User: Which surface of this Fagaceae cystatin domain-containing protein does the 85-residue minibinder cover?

Target: MKALNCFYLLSLLTLSLYATAMGGTGVFLDKGGWQPIRDVKDPFIQTLGWISVTQHNKRTGPPLSFVEVFKADIRKDKGTYYRVDLTAKDRLVSKKYQAIILELEEGLDLMSFTPLGR

Starting binder: MDDLSLEELREILKEFLEYGFELQDIYDEVMEELEEDPDNEGLKEALKIIREMFNDLAEIFKVIAKEIRKKARGNGDGDDLFINN

Predicted starting complex, target first:
Amino acid sequence: MKALNCFYLLSLLTLSLYATAMGGTGVFLDKGGWQPIRDVKDPFIQTLGWISVTQHNKRTGPPLSFVEVFKADIRKDKGTYYRVDLTAKDRLVSKKYQAIILELEEGLDLMSFTPLGR
Amino acid sequence: MDDLSLEELREILKEFLEYGFELQDIYDEVMEELEEDPDNEGLKEALKIIREMFNDLAEIFKVIAKEIRKKARGNGDGDDLFINN
């Protein structure tokens, strides 16, 4: 196993230990709060995907072209969070991503954008 | 926008989304042409312009989405707008 893979695995372990330590005290780590959105074809939900890809493209490397949201969840906490699973093209090759968006009074803010491992 | 109903705002959003997908089709066609002619600066500039149009569209979406949520909260529907049994 190469040294890079070891650092990756150590990073995941460190993140897991940190999450465990925080989870002992934090309500924010309660994962039971996500509800599925049944109508993912709703224009509002699809635009969350578009906004997510566009903000991602401004922050990072090769630009992606949004295709569709195919699964979405909503969570109410100290605000409204959306979790969307989306397809986007990376140089004409379709790939899947998950975005988390926070709804604020001022607008929508992309919290994370990560590959879904395909 | 203040005098538009929730359903009218959703329809406007849908129309802008359809326009956005048409722009993405054009983007993909330019990308395919650029792959066949990688040194074509005109095609590179076209891609840049279309990406800026995607950004403009995203700002329009944010404005309409904000208005939809504002009206949903005023009606007492809140987060249930998209969730059904």
């Amino acid at each position: 196993m190469k040294a890079l893979n070891c650092f990756y695995l150590l990073s995941l372990l460190t993140l897991s230990l940190y999450a465990t330590a925080m989870g002992g005290t934090g309500v924010f780590l309660d994962k039971g709060g996500w509800q599925p959105i049944r109508d993912v074809k709703d224009p509002f939900i699809q635009t969350l995907g578009w906004i997510s890809v566009t903000q991602h493209n401004k922050r990072t490397g090769p630009p992606l072209s949004f295709v569709e949201v195919f699964k979405a969840d909503i969570r109410k906490d100290k605000g409204t969070y959306y979790r969307v699973d989306l397809t986007a093209k990376d140089r004409l090759v379709s790939k899947k991503y998950q975005a988390i968006i926070l709804e604020l009074e001022e607008g929508l803010d992309l919290m994370s954008f990560t590959p879904l491992g395909r | 926008m203040d005098d538009l109903s929730l359903e009218e705002l959703r329809e406007i959003l849908k129309e802008f989304l359809e326009y956005g997908f048409e722009l993405q089709d054009i983007y993909d066609e330019v990308m395919e042409e650029l792959e066949e002619d990688p040194d074509n600066e005109g095609l590179k500039e076209a891609l840049k312009i279309i990406r800026e149009m995607f950004n403009d569209l995203a700002e329009i979406f944010k404005v309409i989405a904000k208005e939809i949520r504002k009206k949903a909260r005023g009606n007492g529907d809140g987060d249930d707008l998209f969730i059904n049994n």

Model: It lies along the target's helix from P43 to K58 and reaches neighboring strand residues, including F66, V67 and E103. All structures and outcomes here are computed predictions, with no binding measured.

User: I'll name binder residues first, then their target partners. What does F21->R + F61->I do? F21 rests on F66 and V67, and F61 on T47, W50 and I51.

Model: Predicted binding is much weaker. The pose shifts, with I61 keeping the same partners and R21 trading its packing for a hydrogen bond to V67's backbone. Losing an aromatic ring probably hurts, though either mutation could be responsible.

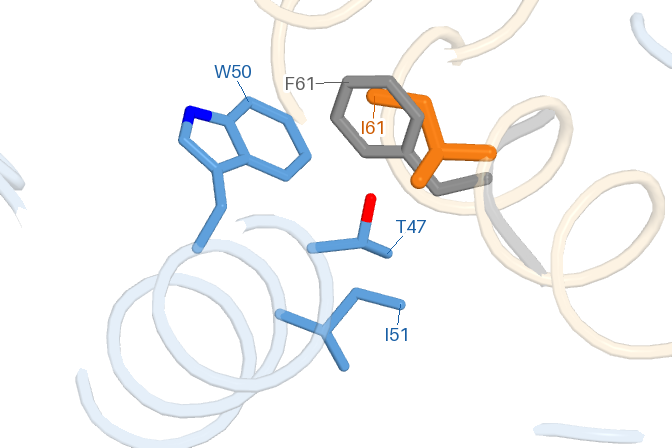
F61->I beside target T47, W50 and I51, with the old side chain gray, the new one orange and the target blue. The close-ups each come from a single predicted structure, whose polar contacts are dashed; the discussion ignores those that don't recur across predictions.

User: And L13->A + A65->E? L13 touches P43, F44 and T47, and A65 touches F44.

Model: The score hardly moves, so the start remains the running best. A13 only grazes the target, while E65 hydrogen-bonds to T47 and reaches L48 and L108, perhaps compensating.

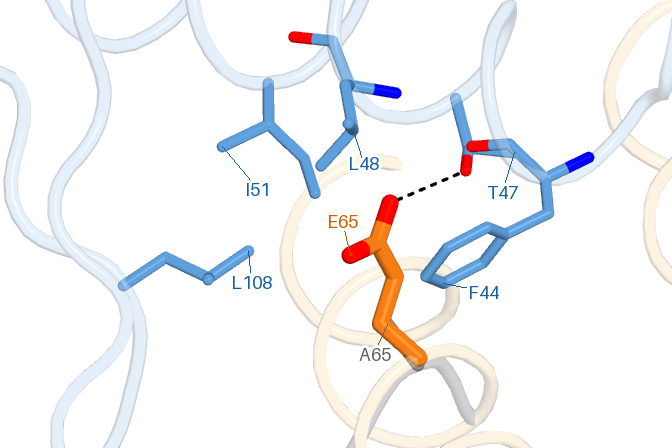
A65->E among target F44, T47, L48 and L108.

User: What about L13->K + R73->A? L13 has those same partners, and R73 forms a salt bridge with E103.

Model: This variant is far inferior by the score, and no reliable pose emerges. A charge on a largely nonpolar patch or the missing salt bridge could be the cause.

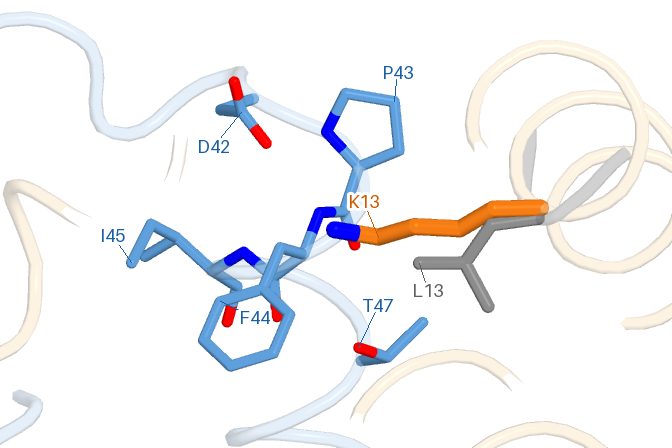
L13->K, laid onto the earlier pose, near target P43, F44 and T47.

User: And L13->M alone, against P43, F44 and T47?

Model: Predicted binding is essentially unchanged. Methionine keeps all three contacts, as suits a similarly sized hydrophobic side chain.

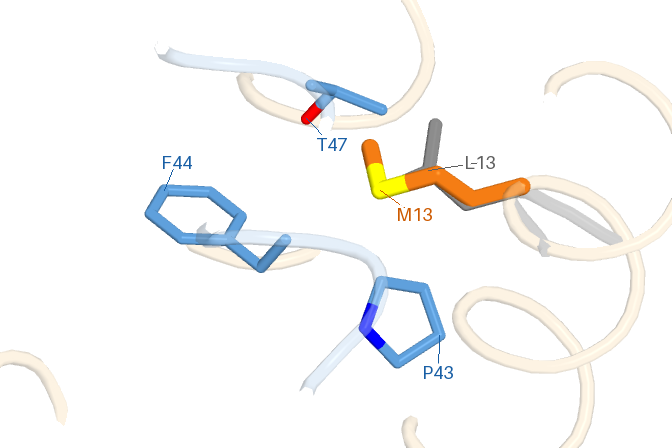
L13->M against target P43, F44 and T47.

User: E32 just brushes L92. What does E32->Q do?

Model: It is computed to be neutral. Q32 stays equally peripheral, so the charge probably matters little.

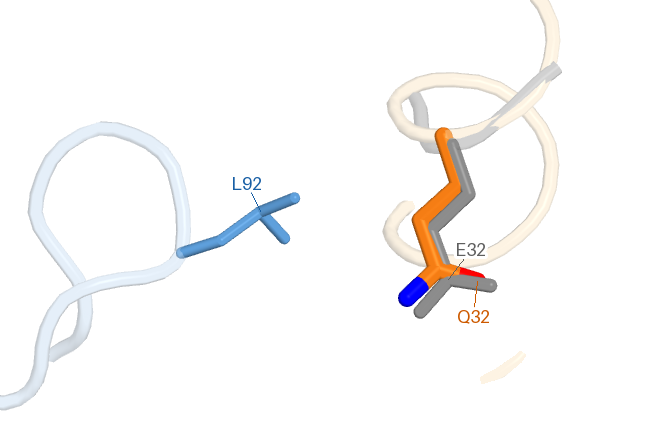
E32->Q near target L92.

User: K62 lies against I51. How does K62->Q fare?

Model: It is predicted to stabilize the complex and becomes the running best. Q62 keeps I51, adds G107 and L108, and hydrogen-bonds to L108's backbone. A neutral amide seems to suit this nonpolar spot with an available backbone group.

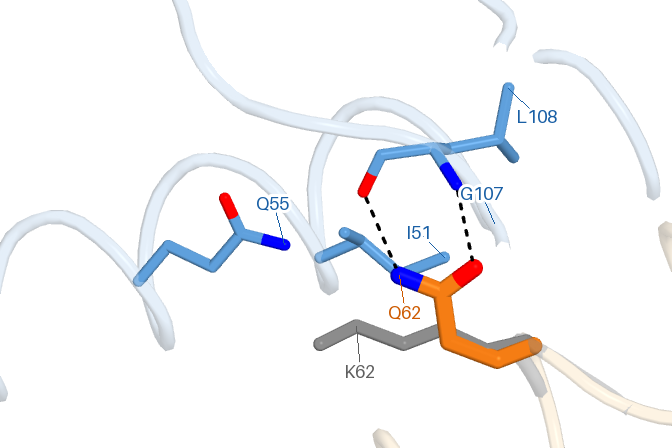
K62->Q with target I51, G107 and L108.

User: Next is L13->E + L17->Y. L13 covers P43, F44 and T47, and L17 meets P43 and Q46.

Model: The pair is computed to be strongly unfavorable. Yet E13 hydrogen-bonds to T47 and F44's backbone, and Y17 reaches Q46, W50 and F66. Burying a charge at 13 may cost more than those bonds repay, echoing the lysine variant, but the bulky tyrosine could also be responsible.

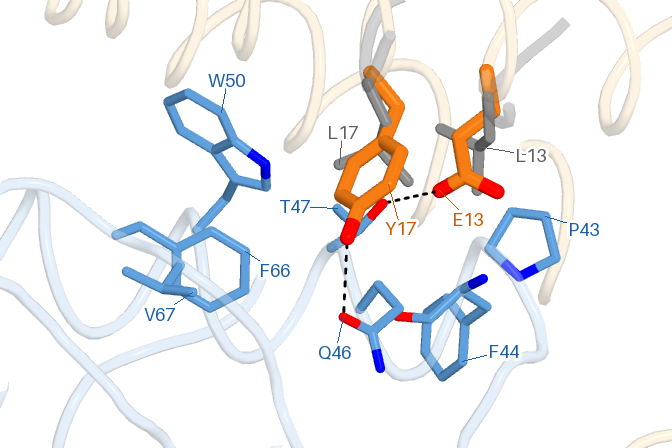
L13->E + L17->Y along target P43, F44, Q46, T47 and W50.

User: What of R10->K + A65->M? R10 pairs with D42, and A65 touches F44.

Model: It scores level with the running best and is not kept. K10 preserves the salt bridge, and M65 extends to T47, L48 and L108, extra packing that brings no evident gain here.

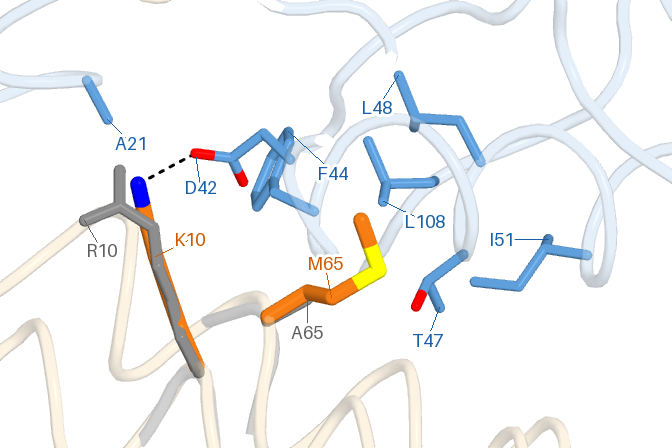
R10->K + A65->M with target D42, F44, T47, L48 and L108.

User: Does R10->S, at that bridge to D42, change anything?

Model: Predicted binding stays about the same. S10 loses the bridge and merely skims P43, suggesting that the ion pair contributes little.

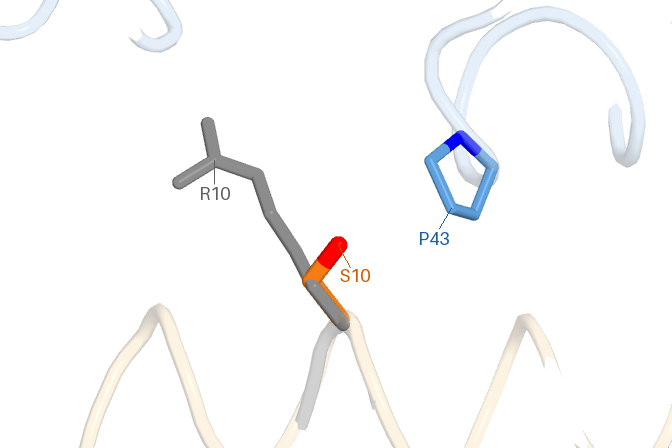
R10->S near target P43.

User: And A58->G + F82->Y? A58 sits on T54, and F82 on I37, F44 and I45.

Model: Again the score is similar. G58 has only a glancing contact with W50, and the tyrosine lies on D42 and F44. Neither original side chain appears essential.

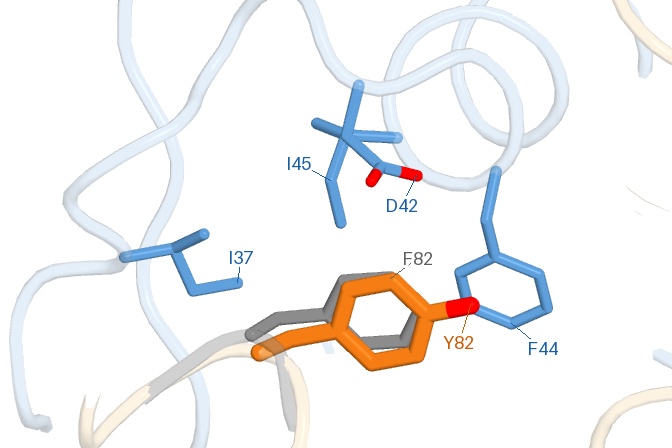
F82->Y beside target I37, D42, F44 and I45.

User: How about G20->F + F21->N? G20 scarcely reaches W50, while F21 leans on W50, F66 and V67.

Model: Together they are predicted to destabilize the complex greatly. F20 meets W50 and F66, but N21 has no lasting contact, and the binder's Q24 loses W50. Removing the ring at 21, crowding position 20, or both may explain it.

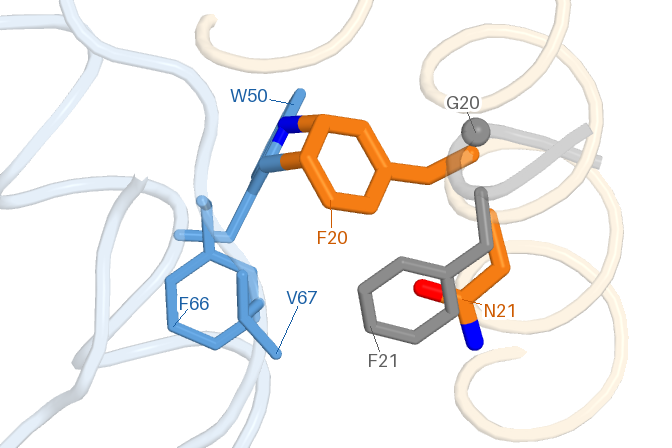
G20->F + F21->N facing target W50, F66 and V67.

User: What does Q24->F + A65->M do? Q24 touches W50, S65 and F66, hydrogen-bonding to F66's backbone, and A65 touches F44.

Model: This variant is superior by the score, and both mutations enter the running best. In a shifted pose, F24 spans W50, V53, T54, S65 and F66, while M65 covers F44, T47, L48, I51 and L108. M65 brought no gain alongside K10, so the ring filling a hydrophobic patch is the likelier contributor, though the two may cooperate.

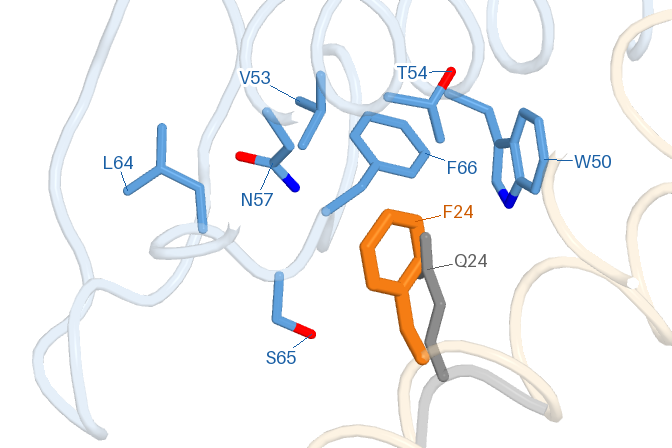
Q24->F among target W50, V53, T54, S65 and F66.

User: And A58->E + F82->W? A58 now only grazes W50, and F82 contacts I37, F44 and I45.

Model: Predicted binding is stronger, and both are carried forward. The pose shifts again. E58 hydrogen-bonds to Q55 and forms a salt bridge with the target's K58, while W82 retains only F44. The new polar pairing is a plausible reason, but it is not isolated.

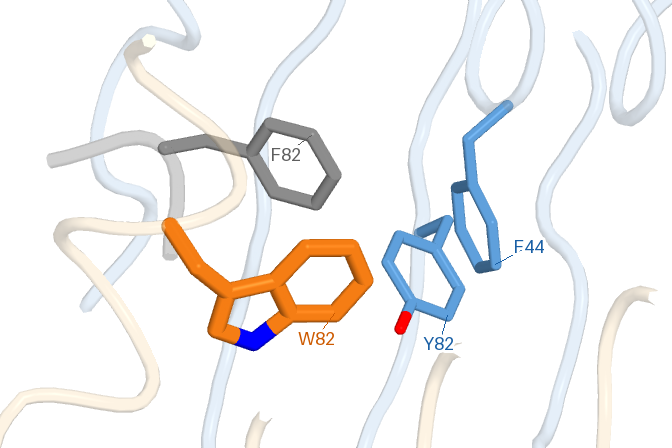
F82->W beside the target's F44 and Y82.

User: What about R10->K + W82->F, where R10 bridges to D42 and W82 rests on F44?

Model: The change is computed to be neutral and is not adopted. K10 holds the bridge, and F82 touches D42, F44, I45 and the target's Y82. Tryptophan seems unnecessary, which points toward E58 for the preceding gain.

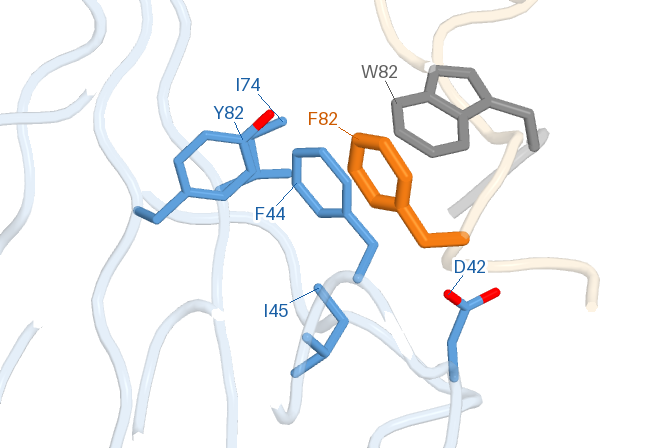
W82->F with the target's D42, F44, I45 and Y82.

User: How does F21->K + F24->Q fare? F21 contacts F66, and F24 contacts W50, V53, S65 and F66.

Model: It is far inferior by the score. The pose moves, K21 and Q24 hydrogen-bond to the backbones of V67 and F66 respectively, and the binder's F61 loses W50. Polar bonds apparently substitute poorly for rings here. Every variant replacing F21 fares badly, though each carries another mutation.

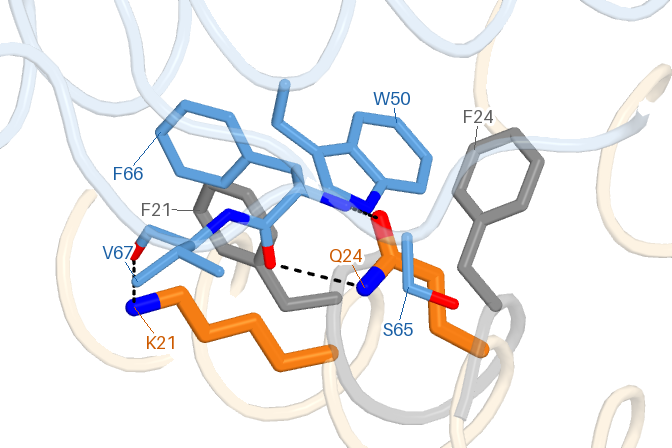
F21->K + F24->Q near target W50, S65, F66 and V67.

User: And F24->Q + R69->K? F24 has those same partners, and R69 lies on F44 and L108 while bridging to E103.

Model: Predicted binding is weaker. In a shifted pose, Q24 hydrogen-bonds to S65 and F66's backbone but leaves W50 and V53. K69 bridges to E103 and E105 but leaves F44 and L108. Lost hydrophobic packing at either site could explain the drop.

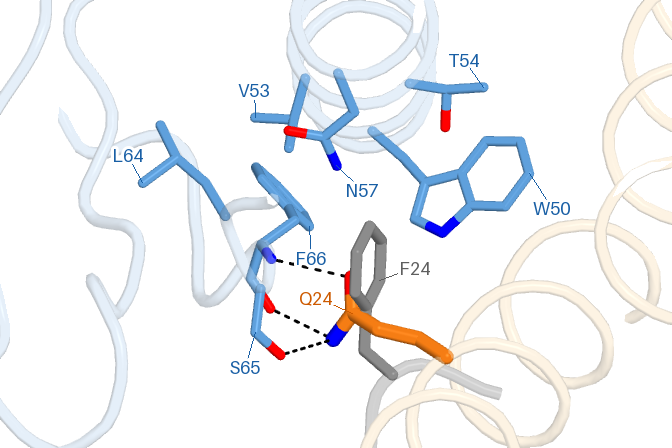
F24->Q beside target W50, V53, S65 and F66.

User: What of N55->R + N84->E? N55 hydrogen-bonds to K58, and N84 has no stable partner.

Model: The score is about even, so the running best stands. R55 loses steady contact, while E84 settles against P36 and R38. The effects may be small or may cancel.

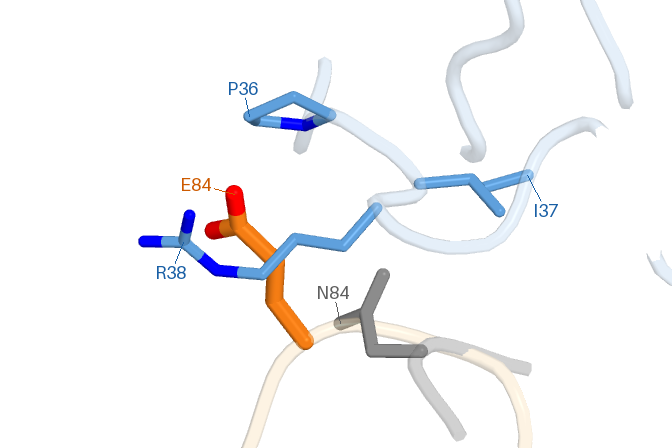
N84->E next to target P36, I37 and R38.

User: Which design comes out best overall?

Model: The one carrying Q24->F + A58->E + K62->Q + A65->M + F82->W. It is far superior to the start by the score, with a confidently predicted interface.

Its sequence: MDDLSLEELREILKEFLEYGFELFDIYDEVMEELEEDPDNEGLKEALKIIREMFNDLEEIFQVIMKEIRKKARGNGDGDDLWINN

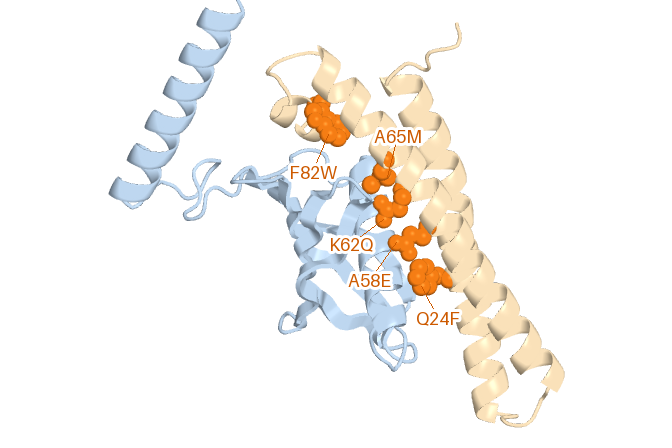
The final complex, with the target pale blue, the binder pale orange and the side chains that differ from the start as orange spheres.

User: So what does this target want from a binder?

Model: The predictions favor hydrophobic cover along its helix and the adjoining strand. That means aromatic rings at binder positions 21 and 24 over the target's W50, V53 and F66, with binder F61 retained on T47, W50 and I51. An uncharged side chain at 13 suits the target's P43, F44 and T47, and methionine at 65 fits beside F44 and L48.

Around that core, they favor glutamine at 62, the only gain traced to a single mutation, for the backbone of target L108. Glutamate at 58 is probably useful opposite target Q55 and K58, and the arginines at 69 and 73 are best kept near target E103. Positions 10 and 32 are tolerant, and 82 accepts any of the three rings tried.

The changes to avoid, inferred from paired mutations, are a charge at 13 and polar replacements for the rings at 21 and 24, even when they add hydrogen bonds.